The target was the bacterial ribosome hibernation promoting factor: MIINITSRHDKVSPAVREKIESWLENSQSHFDIISSAQVTIDKKDRQEDVEAILHACGREVVAKASADNLYAALDAVADKIDRQLSKLRDKQTHKKGATKHTELIGDDAVNDEVFEEEEEVYLA

The starting design was a 63-residue minibinder: SPEFYELEERLIREIQRRITEEFRRRGIKNITILIEREDGRYRVYAYATGGPIPEEFEVPAPN

Here is the predicted structure of the unmutated complex.
Amino acid sequence: MIINITSRHDKVSPAVREKIESWLENSQSHFDIISSAQVTIDKKDRQEDVEAILHACGREVVAKASADNLYAALDAVADKIDRQLSKLRDKQTHKKGATKHTELIGDDAVNDEVFEEEEEVYLA
Amino acid sequence: SPEFYELEERLIREIQRRITEEFRRRGIKNITILIEREDGRYRVYAYATGGPIPEEFEVPAPN
């Protein structure tokens, strides 16, 4: 797994770097579908902005969050990403519905739109 | 300006791509690339994830 961390405003403290790496390594250990992650940290008007873009199962998984505390923004992004990875893995394995393996249609009604919207990288 | 922002993104992606290719040639699959912007410059760190952090080096930010 390739981890890219970009900070556009401040240095990334060792604690923040370790938090991001631990999250992504734990997520990959659990999900085993992540090929790369881009975590971008910025700051505007005393708000910490975090964006994560992961490549998993040939798709993009994206989340954003803003907070006045960087750790809070990172936690919000991590939670959103891990929820999306859980859905993506469930669709890949078919293990959840062994008696319904022919029912590949996910119960997450918006996941295809979410993934394809995030392929257009610069939605300013 | 938006033009400088887009040029900056391309530079960052190119740095990440070159580093990723170099580590792949060495057989290192788990890497972290850390890029920090500092007053018109980039500091770049690249290492095996969870390994020791090397000395930083700076790359000029695009104008």
């Amino acid at each position: 797994m390739i981890i890219n961390i970009t900070s556009r405003h401040d240095k990334v403290s060792p604690a923040v770097r370790e938090k991001i790496e631990s999250w992504l390594e734990n997520s990959q250990s659990h999900f085993d579908i992540i090929s790369s992650a881009q975590v971008t940290i910025d700051k505007k008007d005393r708000q910490e902005d975090v964006e994560a873009i992961l490549h998993a199962c040939g798709r993009e998984v994206v989340a954003k969050a803003s907070a006045d505390n960087l750790y809070a923004a990172l936690d919000a992004v991590a939670d959103k990403i891990d929820r999306q990875l859980s859905k993506l893995r469930d669709k890949q394995t078919h293990k959840k519905g062994a008696t319904k393996h022919t029912e590949l249609i996910g119960d997450d009604a918006v996941n295809d739109e979410v993934f394809e919207e995030e392929e257009e990288v610069y939605l300013a | 300006s938006p033009e400088f922002y887009e040029l900056e993104e391309r530079l960052i992606r190119e740095i990440q791509r070159r580093i990723t290719e170099e580590f792949r040639r060495r057989g290192i699959k788990n890497i972290t690339i850390l890029i920090e912007r500092e007053d018109g410059r980039y500091r770049v760190y690249a290492y095996a994830t969870g390994g020791p952090i090397p000395e930083e080096f700076e790359v000029p930010a695009p104008n």

The site comprised the target's first strand (Met1 to Ser7), the following loop (Arg8 to Val12), a helix face (Arg17, Glu21 and Glu25) and Gln38. The binder's first strand paired with the target's through backbone hydrogen bonds, while its helix and second strand added side-chain contacts. All structures and binding effects described here were computed, not measured. Each candidate was made by changing the best binder so far, called the incumbent.

The first candidate changed tyrosine 5 to methionine, glutamate 8 to aspartate, isoleucine 35 to threonine and tyrosine 47 to lysine. Binder Tyr5 had grazed target Arg8, Glu8 had formed a salt bridge with it, Ile35 had paired with the target strand, and Tyr47 had hydrogen-bonded to target Glu21. With these changes, the binder's predicted hold was about the same, and the incumbent stayed. Positions 5 and 8 lost contact, but Lys47 formed a salt bridge with target Glu21 and Thr35 met target Thr6, so gains may have offset losses.

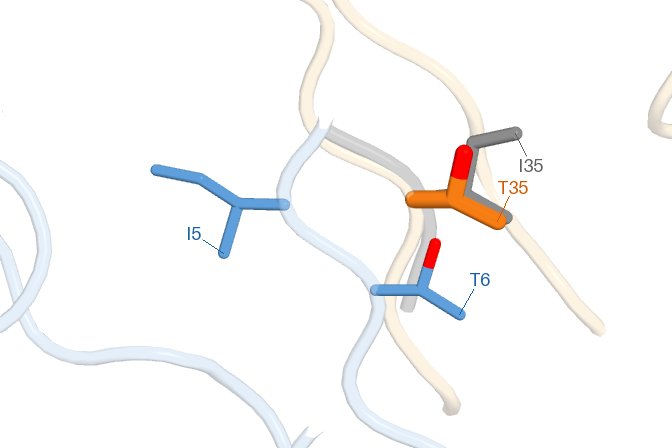
Isoleucine 35 to threonine beside target Ile5 and Thr6, with the old side chain gray, the new one orange and target residues blue. Throughout, dashed lines are the polar contacts of just the one model drawn; the text goes by what most predictions agree on, which may be fewer bonds.

Next came tyrosine 5 to phenylalanine, glutamine 16 to tyrosine, threonine 20 to isoleucine and isoleucine 53 to valine. The old residues had touched target Arg8, Asn4, Ile2 and Arg17, respectively, and Gln16 had also hydrogen-bonded to target Gln38. Predicted binding went down. The replacements all made packing contacts, but Tyr16 lacked the hydrogen bond, suggesting that added bulk did not make up for a polar partner.

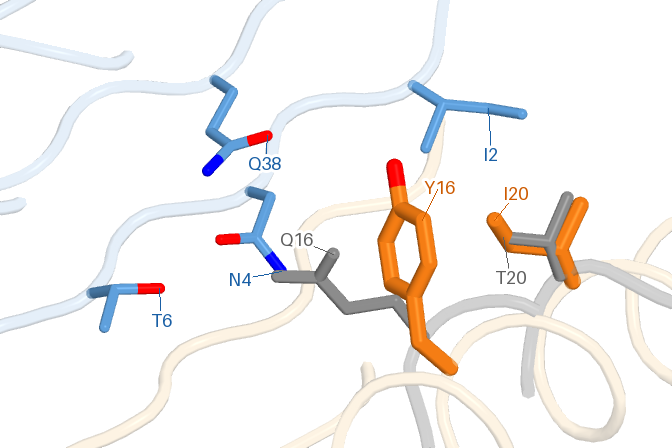
Glutamine 16 to tyrosine and threonine 20 to isoleucine, with target Ile2, Asn4, Thr6 and Gln38.

The third candidate changed glutamate 8 to isoleucine, glutamine 16 to methionine, glutamate 38 to arginine and isoleucine 53 to threonine. Their target partners had been Arg8, the Asn4 and Gln38 pair, Lys11 (faintly) and Arg17. Our model estimated that these changes greatly diminished binding. It could not place the binder reliably, so the loss of polar partners was only a possible cause.

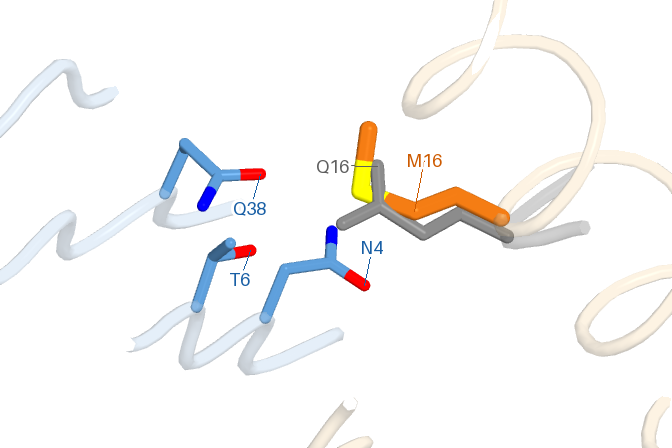
Glutamine 16 to methionine, overlaid on the incumbent's pose, with target Asn4, Thr6 and Gln38.

Another combined arginine 13 to tyrosine, glutamine 16 to leucine, leucine 34 to histidine and glycine 50 to lysine. Binder Arg13 had made no lasting contact, Gln16 had met target Asn4 and Gln38, Leu34 had rested against target Ile5, Val12 and Arg17, and Gly50 had brushed target Glu21. Modified this way, the binder's predicted affinity fell sharply. No dependable complex emerged. Polar histidine may have suited the greasy patch under Leu34 poorly, though it was not tested alone.

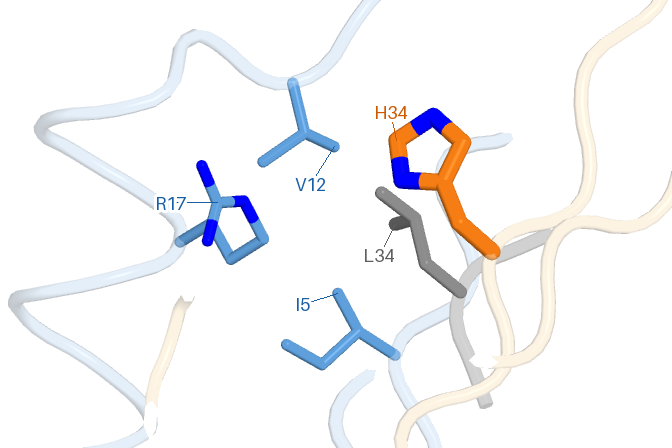
Leucine 34 to histidine, overlaid on the incumbent's pose, with target Ile5, Val12 and Arg17.

The fifth candidate changed glutamate 8 to glutamine, arginine 24 to methionine, asparagine 30 to tyrosine and isoleucine 31 to tyrosine. In that order, the old residues had bridged to target Arg8, grazed target Ile2, bonded to the backbone of target Met1, and paired with target Met1 and Ile3 while covering Ile2. From what the model said, the set likely weakened binding a great deal. Both tyrosines touched the target but lacked the hydrogen bonds to its Met1, and binder Thr20 left target Ile2. The large rings may have disturbed this end of the strand pairing.

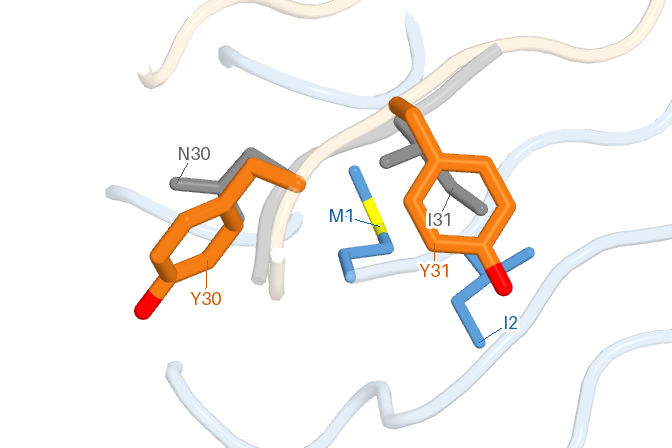
Isoleucine 31 to tyrosine and asparagine 30 to tyrosine, with target Met1 and Ile2.

Glutamate 3 to alanine altered a binder helix residue with no stable target contact. With this change, the modelled hold was essentially unchanged, and the starting design remained the incumbent. Alanine made no contact either, as expected away from the interface.

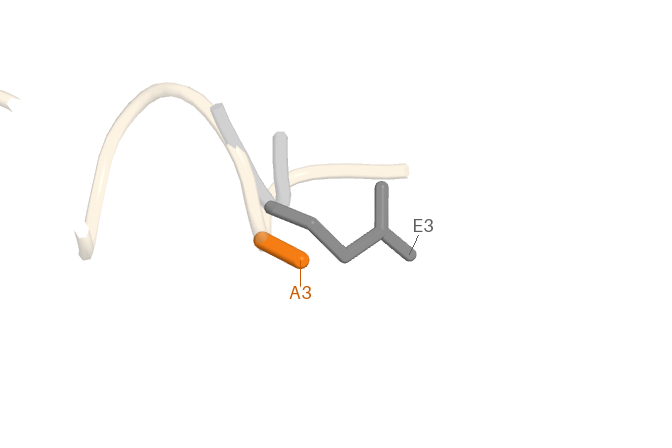
Glutamate 3 to alanine, with no target residue near enough to draw.

The seventh candidate changed glutamine 16 to asparagine, isoleucine 31 to leucine, isoleucine 33 to asparagine and tyrosine 47 to histidine. Both isoleucines had paired with the target strand, Gln16 had met target Asn4 and Gln38, and Tyr47 had bonded to target Glu21. What happened to computed binding was that it went far down. Yet the pairing survived, Asn33 hydrogen-bonded to target Asn4, and His47 still bonded to target Glu21, so the contacts explained little. Isoleucine favors strands more than leucine or asparagine does, and the binder's own strand may have become less stable.

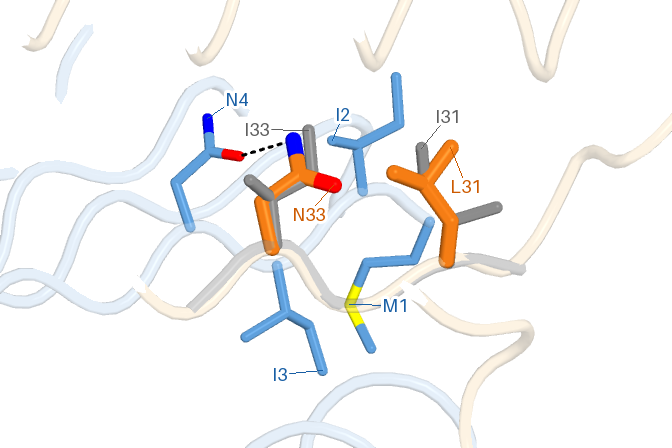
Isoleucine 31 to leucine and isoleucine 33 to asparagine, with target Met1 through Asn4.

Then came isoleucine 31 to aspartate, leucine 34 to methionine, arginine 37 to serine and tyrosine 47 to tryptophan. On the target, these positions had engaged Met1 through Ile3, the patch around Ile5, Ser7 with Arg8, and Glu21, respectively. Our model estimated that binding was severely diminished. It found no trustworthy arrangement of the chains. A charge placed against hydrophobic target Ile2 was one plausible cause.

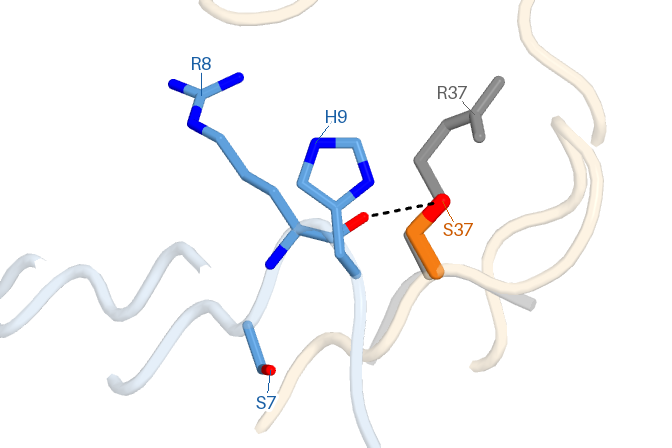
Arginine 37 to serine, with target Ser7, Arg8 and His9.

Lysine 29 to tyrosine altered a binder loop residue whose backbone had hydrogen-bonded to that of target Met1. Through this change the binder's predicted affinity rose, and the candidate became the incumbent. Tyr29 kept the same bond, while binder Asn30 lost its own bond to target Met1 and Tyr47 stopped packing against target Glu21. The contacts did not explain the gain, although the ring may have steadied the loop.

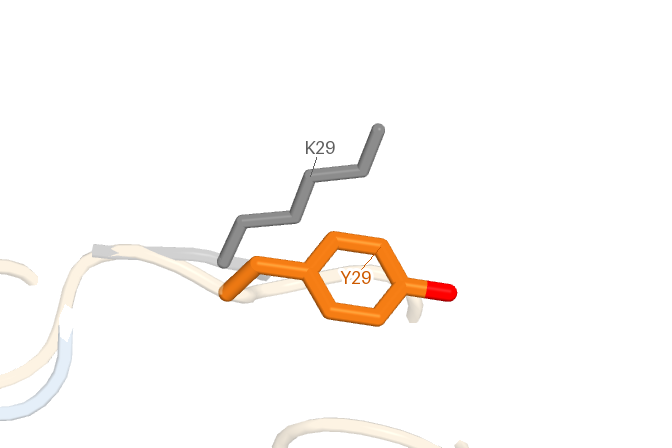
Lysine 29 to tyrosine, with no target residue within drawing range.

The tenth candidate changed tyrosine 5 to glutamate, isoleucine 33 to glutamate, leucine 34 to aspartate and threonine 49 to arginine. Binder Tyr5 had leaned on target Arg8, Ile33 had paired with the target strand, Leu34 had covered target Ile5 and Val12, and Thr49 had met target Glu21 and Glu25. From what the model said, these changes likely cut binding drastically. The binder's placement was uncertain. Neighboring acids in a hydrophobic stretch of strand may have harmed both folding and packing.

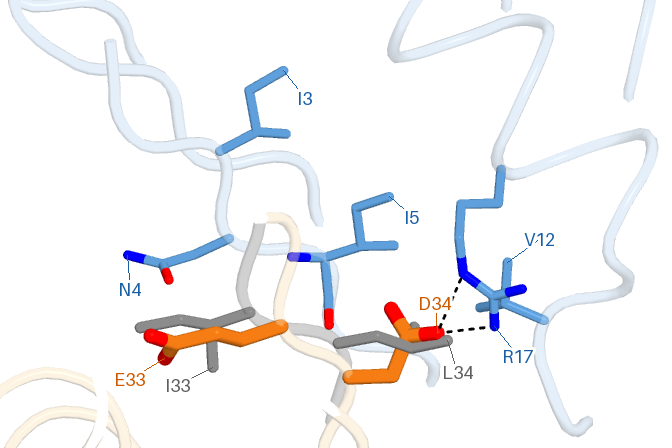
Isoleucine 33 to glutamate and leucine 34 to aspartate, with target Ile3, Asn4, Ile5, Val12 and Arg17.

The next changed arginine 24 to leucine, isoleucine 35 to threonine, glutamate 38 to arginine and glutamate 58 to aspartate. Binder Arg24 had skimmed target Ile2, Ile35 had paired with target Ile5 and Ser7, and neither glutamate had held a contact. With these changes, the predicted hold loosened. Arg38 reached target Asp10 and Lys11, but binder Glu8 and Gln16 lost their partners, and binder Arg13 came near target Arg8. Repulsion between those two arginines may have contributed.

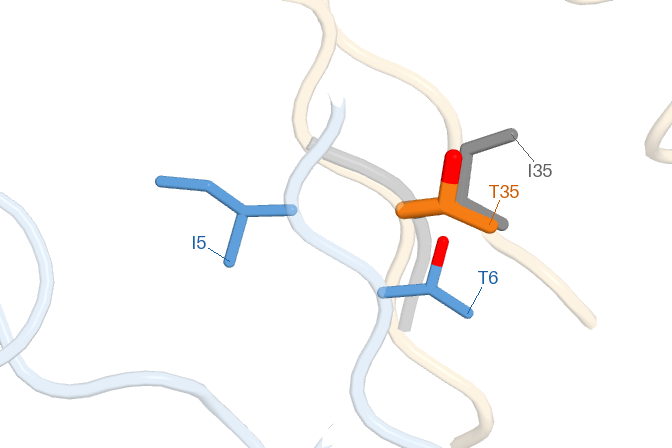
Isoleucine 35 to threonine, with target Ile5 and Thr6.

The twelfth candidate changed tyrosine 5 to phenylalanine, glutamate 38 to tryptophan, tyrosine 42 to phenylalanine and proline 54 to glutamate. Only Tyr5 had made a steady contact, with target Arg8. Computed binding went up, and all four changes joined Tyr29 in the new incumbent. Phe5 stayed on target Arg8, Trp38 lay against target Lys11, and binder Arg43 no longer sat close to that lysine. Aromatic rings suit lysine's long, positively charged side chain, and reduced repulsion may also have helped, but no single change could be credited.

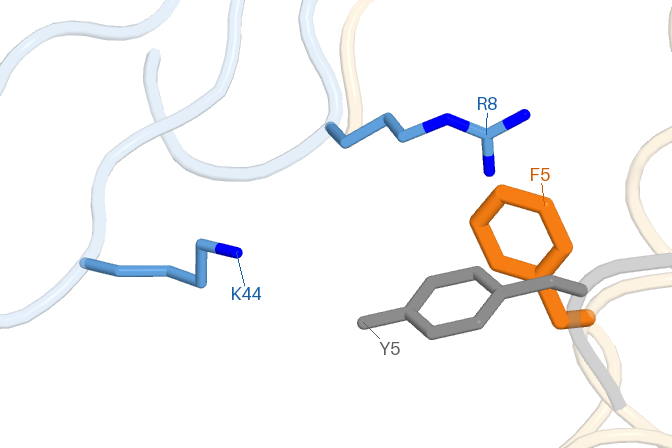
Tyrosine 5 to phenylalanine, with target Arg8 and Lys44.

Isoleucine 28 to leucine altered a binder loop residue with no persistent target contact. Our model estimated that it greatly diminished binding. Leu28 made no contact either, but binder Tyr29 lost its bond to target Met1 and Tyr47 let go of target Glu21, while new contacts formed at target Thr6, Arg8 and His9. The different branching may have repacked the loop and shifted the interface indirectly.

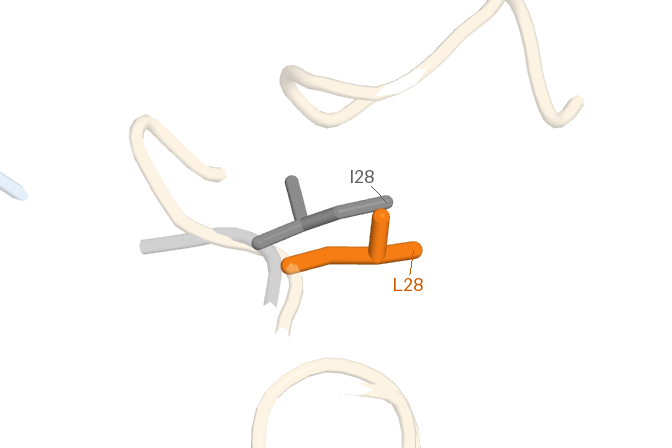
Isoleucine 28 to leucine, with no target residue close enough to show.

Glutamate 22 to arginine reversed a charge on the binder's helix, at a position without a target partner. Modified this way, the binder's expected affinity held about steady, and the incumbent was kept. Arg22 also found no partner, which probably explained the tolerance.

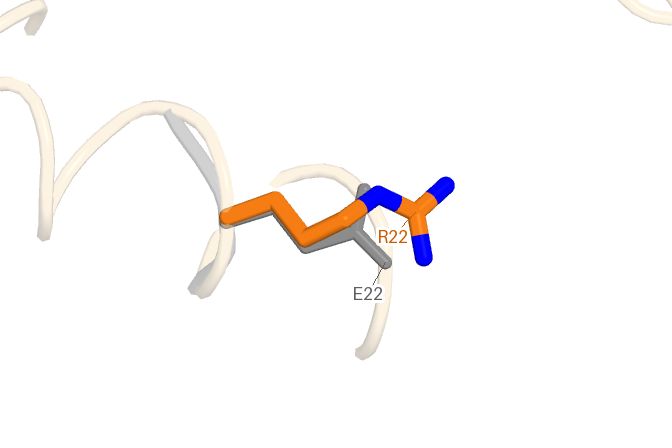
Glutamate 22 to arginine, with the old binder overlaid on the new pose and no target residue near enough to draw.

The fifteenth candidate changed phenylalanine 5 to tyrosine, leucine 11 to threonine, tyrosine 29 to arginine and tryptophan 38 to arginine. The three aromatic residues had contacted target Arg8, Met1 and Lys11, respectively, while Leu11 had no partner. From what the model said, the set likely had little effect on binding, and it was not adopted. Tyr5 and Thr11 made no stable contact, and the arginines only brushed target Met1 and Lys11. The three former contacts therefore seemed dispensable in this combination.

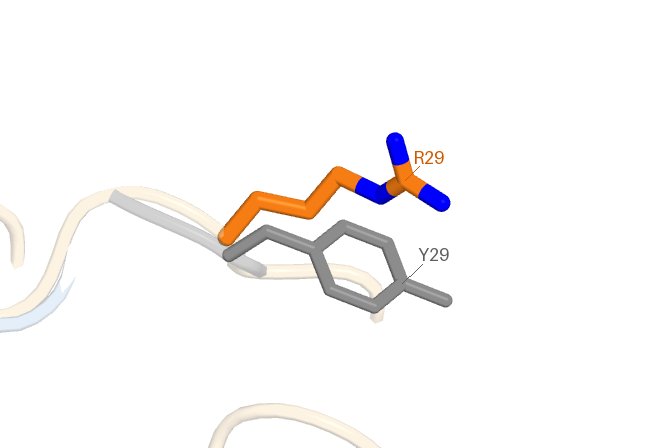
Tyrosine 29 to arginine, with no target residue within drawing range.

Another combined phenylalanine 5 to glutamate, arginine 13 to threonine, arginine 24 to methionine and arginine 37 to histidine. Binder Phe5 and Arg37 had rested on target Arg8, Arg37 had also paired with target Ser7, Arg24 had grazed target Ile2, and Arg13 had been free of the target. With these changes, the modelled hold was much the same, and the incumbent stayed. Glu5 lost contact, but Met24 settled against target Ile2, and His37 kept the old contacts while adding a backbone bond to target His9. These effects may have cancelled.

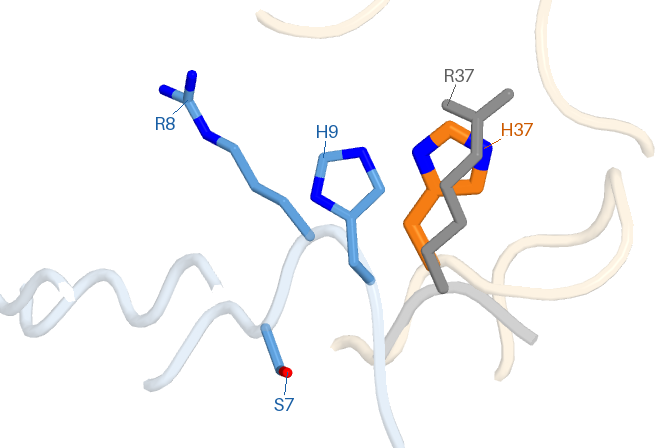
Arginine 37 to histidine, with target Ser7, Arg8 and His9.

Tyrosine 29 to phenylalanine removed the hydroxyl from a binder residue whose backbone had bonded to target Met1. Predicted binding stayed roughly where it was, and the change was not carried forward. Phe29 kept the bond, suggesting that the hydroxyl contributed little.

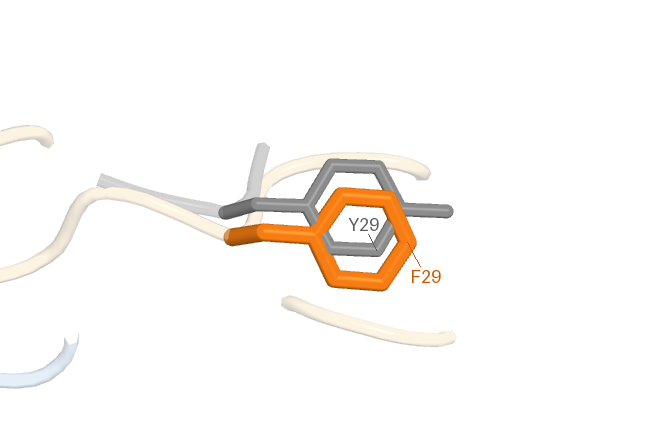
Tyrosine 29 to phenylalanine, with no target residue close enough to show.

The best design overall was the twelfth candidate, which had a confidently modelled interface and better predicted binding than the start. It differed from the start by Phe5, Tyr29, Trp38, Phe42 and Glu54: SPEFFELEERLIREIQRRITEEFRRRGIYNITILIERWDGRFRVYAYATGGPIEEEFEVPAPN

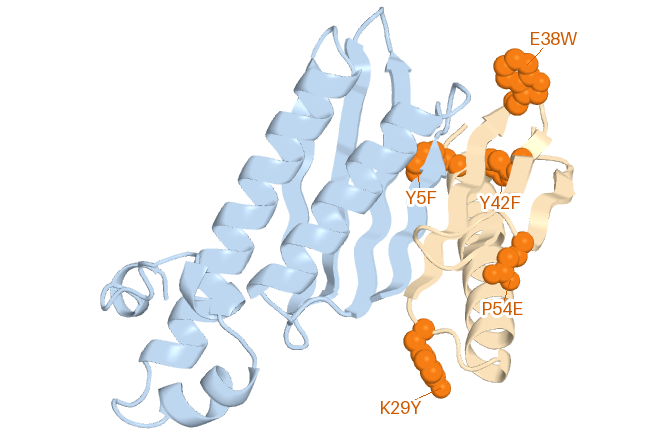
The final complex, with the target pale blue, the binder pale orange and side chains that differ from the start as orange spheres.

The predictions favored a binder that paired with the target's first strand through the backbone of positions 31, 33, 35 and 37. The best designs kept isoleucine at 31 and 33, and leucine at 34 against target Ile5 and Val12, while threonine at 35 and histidine at 37 could be tolerated. Around that core, they offered acids at 8 and 9 to target Arg8, glutamine at 16 to target Asn4 and Gln38, and hydrogen-bond donors at 32 and 47 to target Glu21. An aromatic residue at binder position 29 was favored, and tyrosine there was the only gain traced to one change. Rings at 5 and 38 fitted against target Arg8 and Lys11, though none of these three aromatics appeared essential.

The predictions argued against polar or charged residues at binder positions 31, 33 and 34, large rings at 30 and 31, and replacing Gln16, although all that evidence came from combined changes. They also favored keeping binder Ile28, where even leucine sharply lowered predicted binding despite making no steady contact with the target.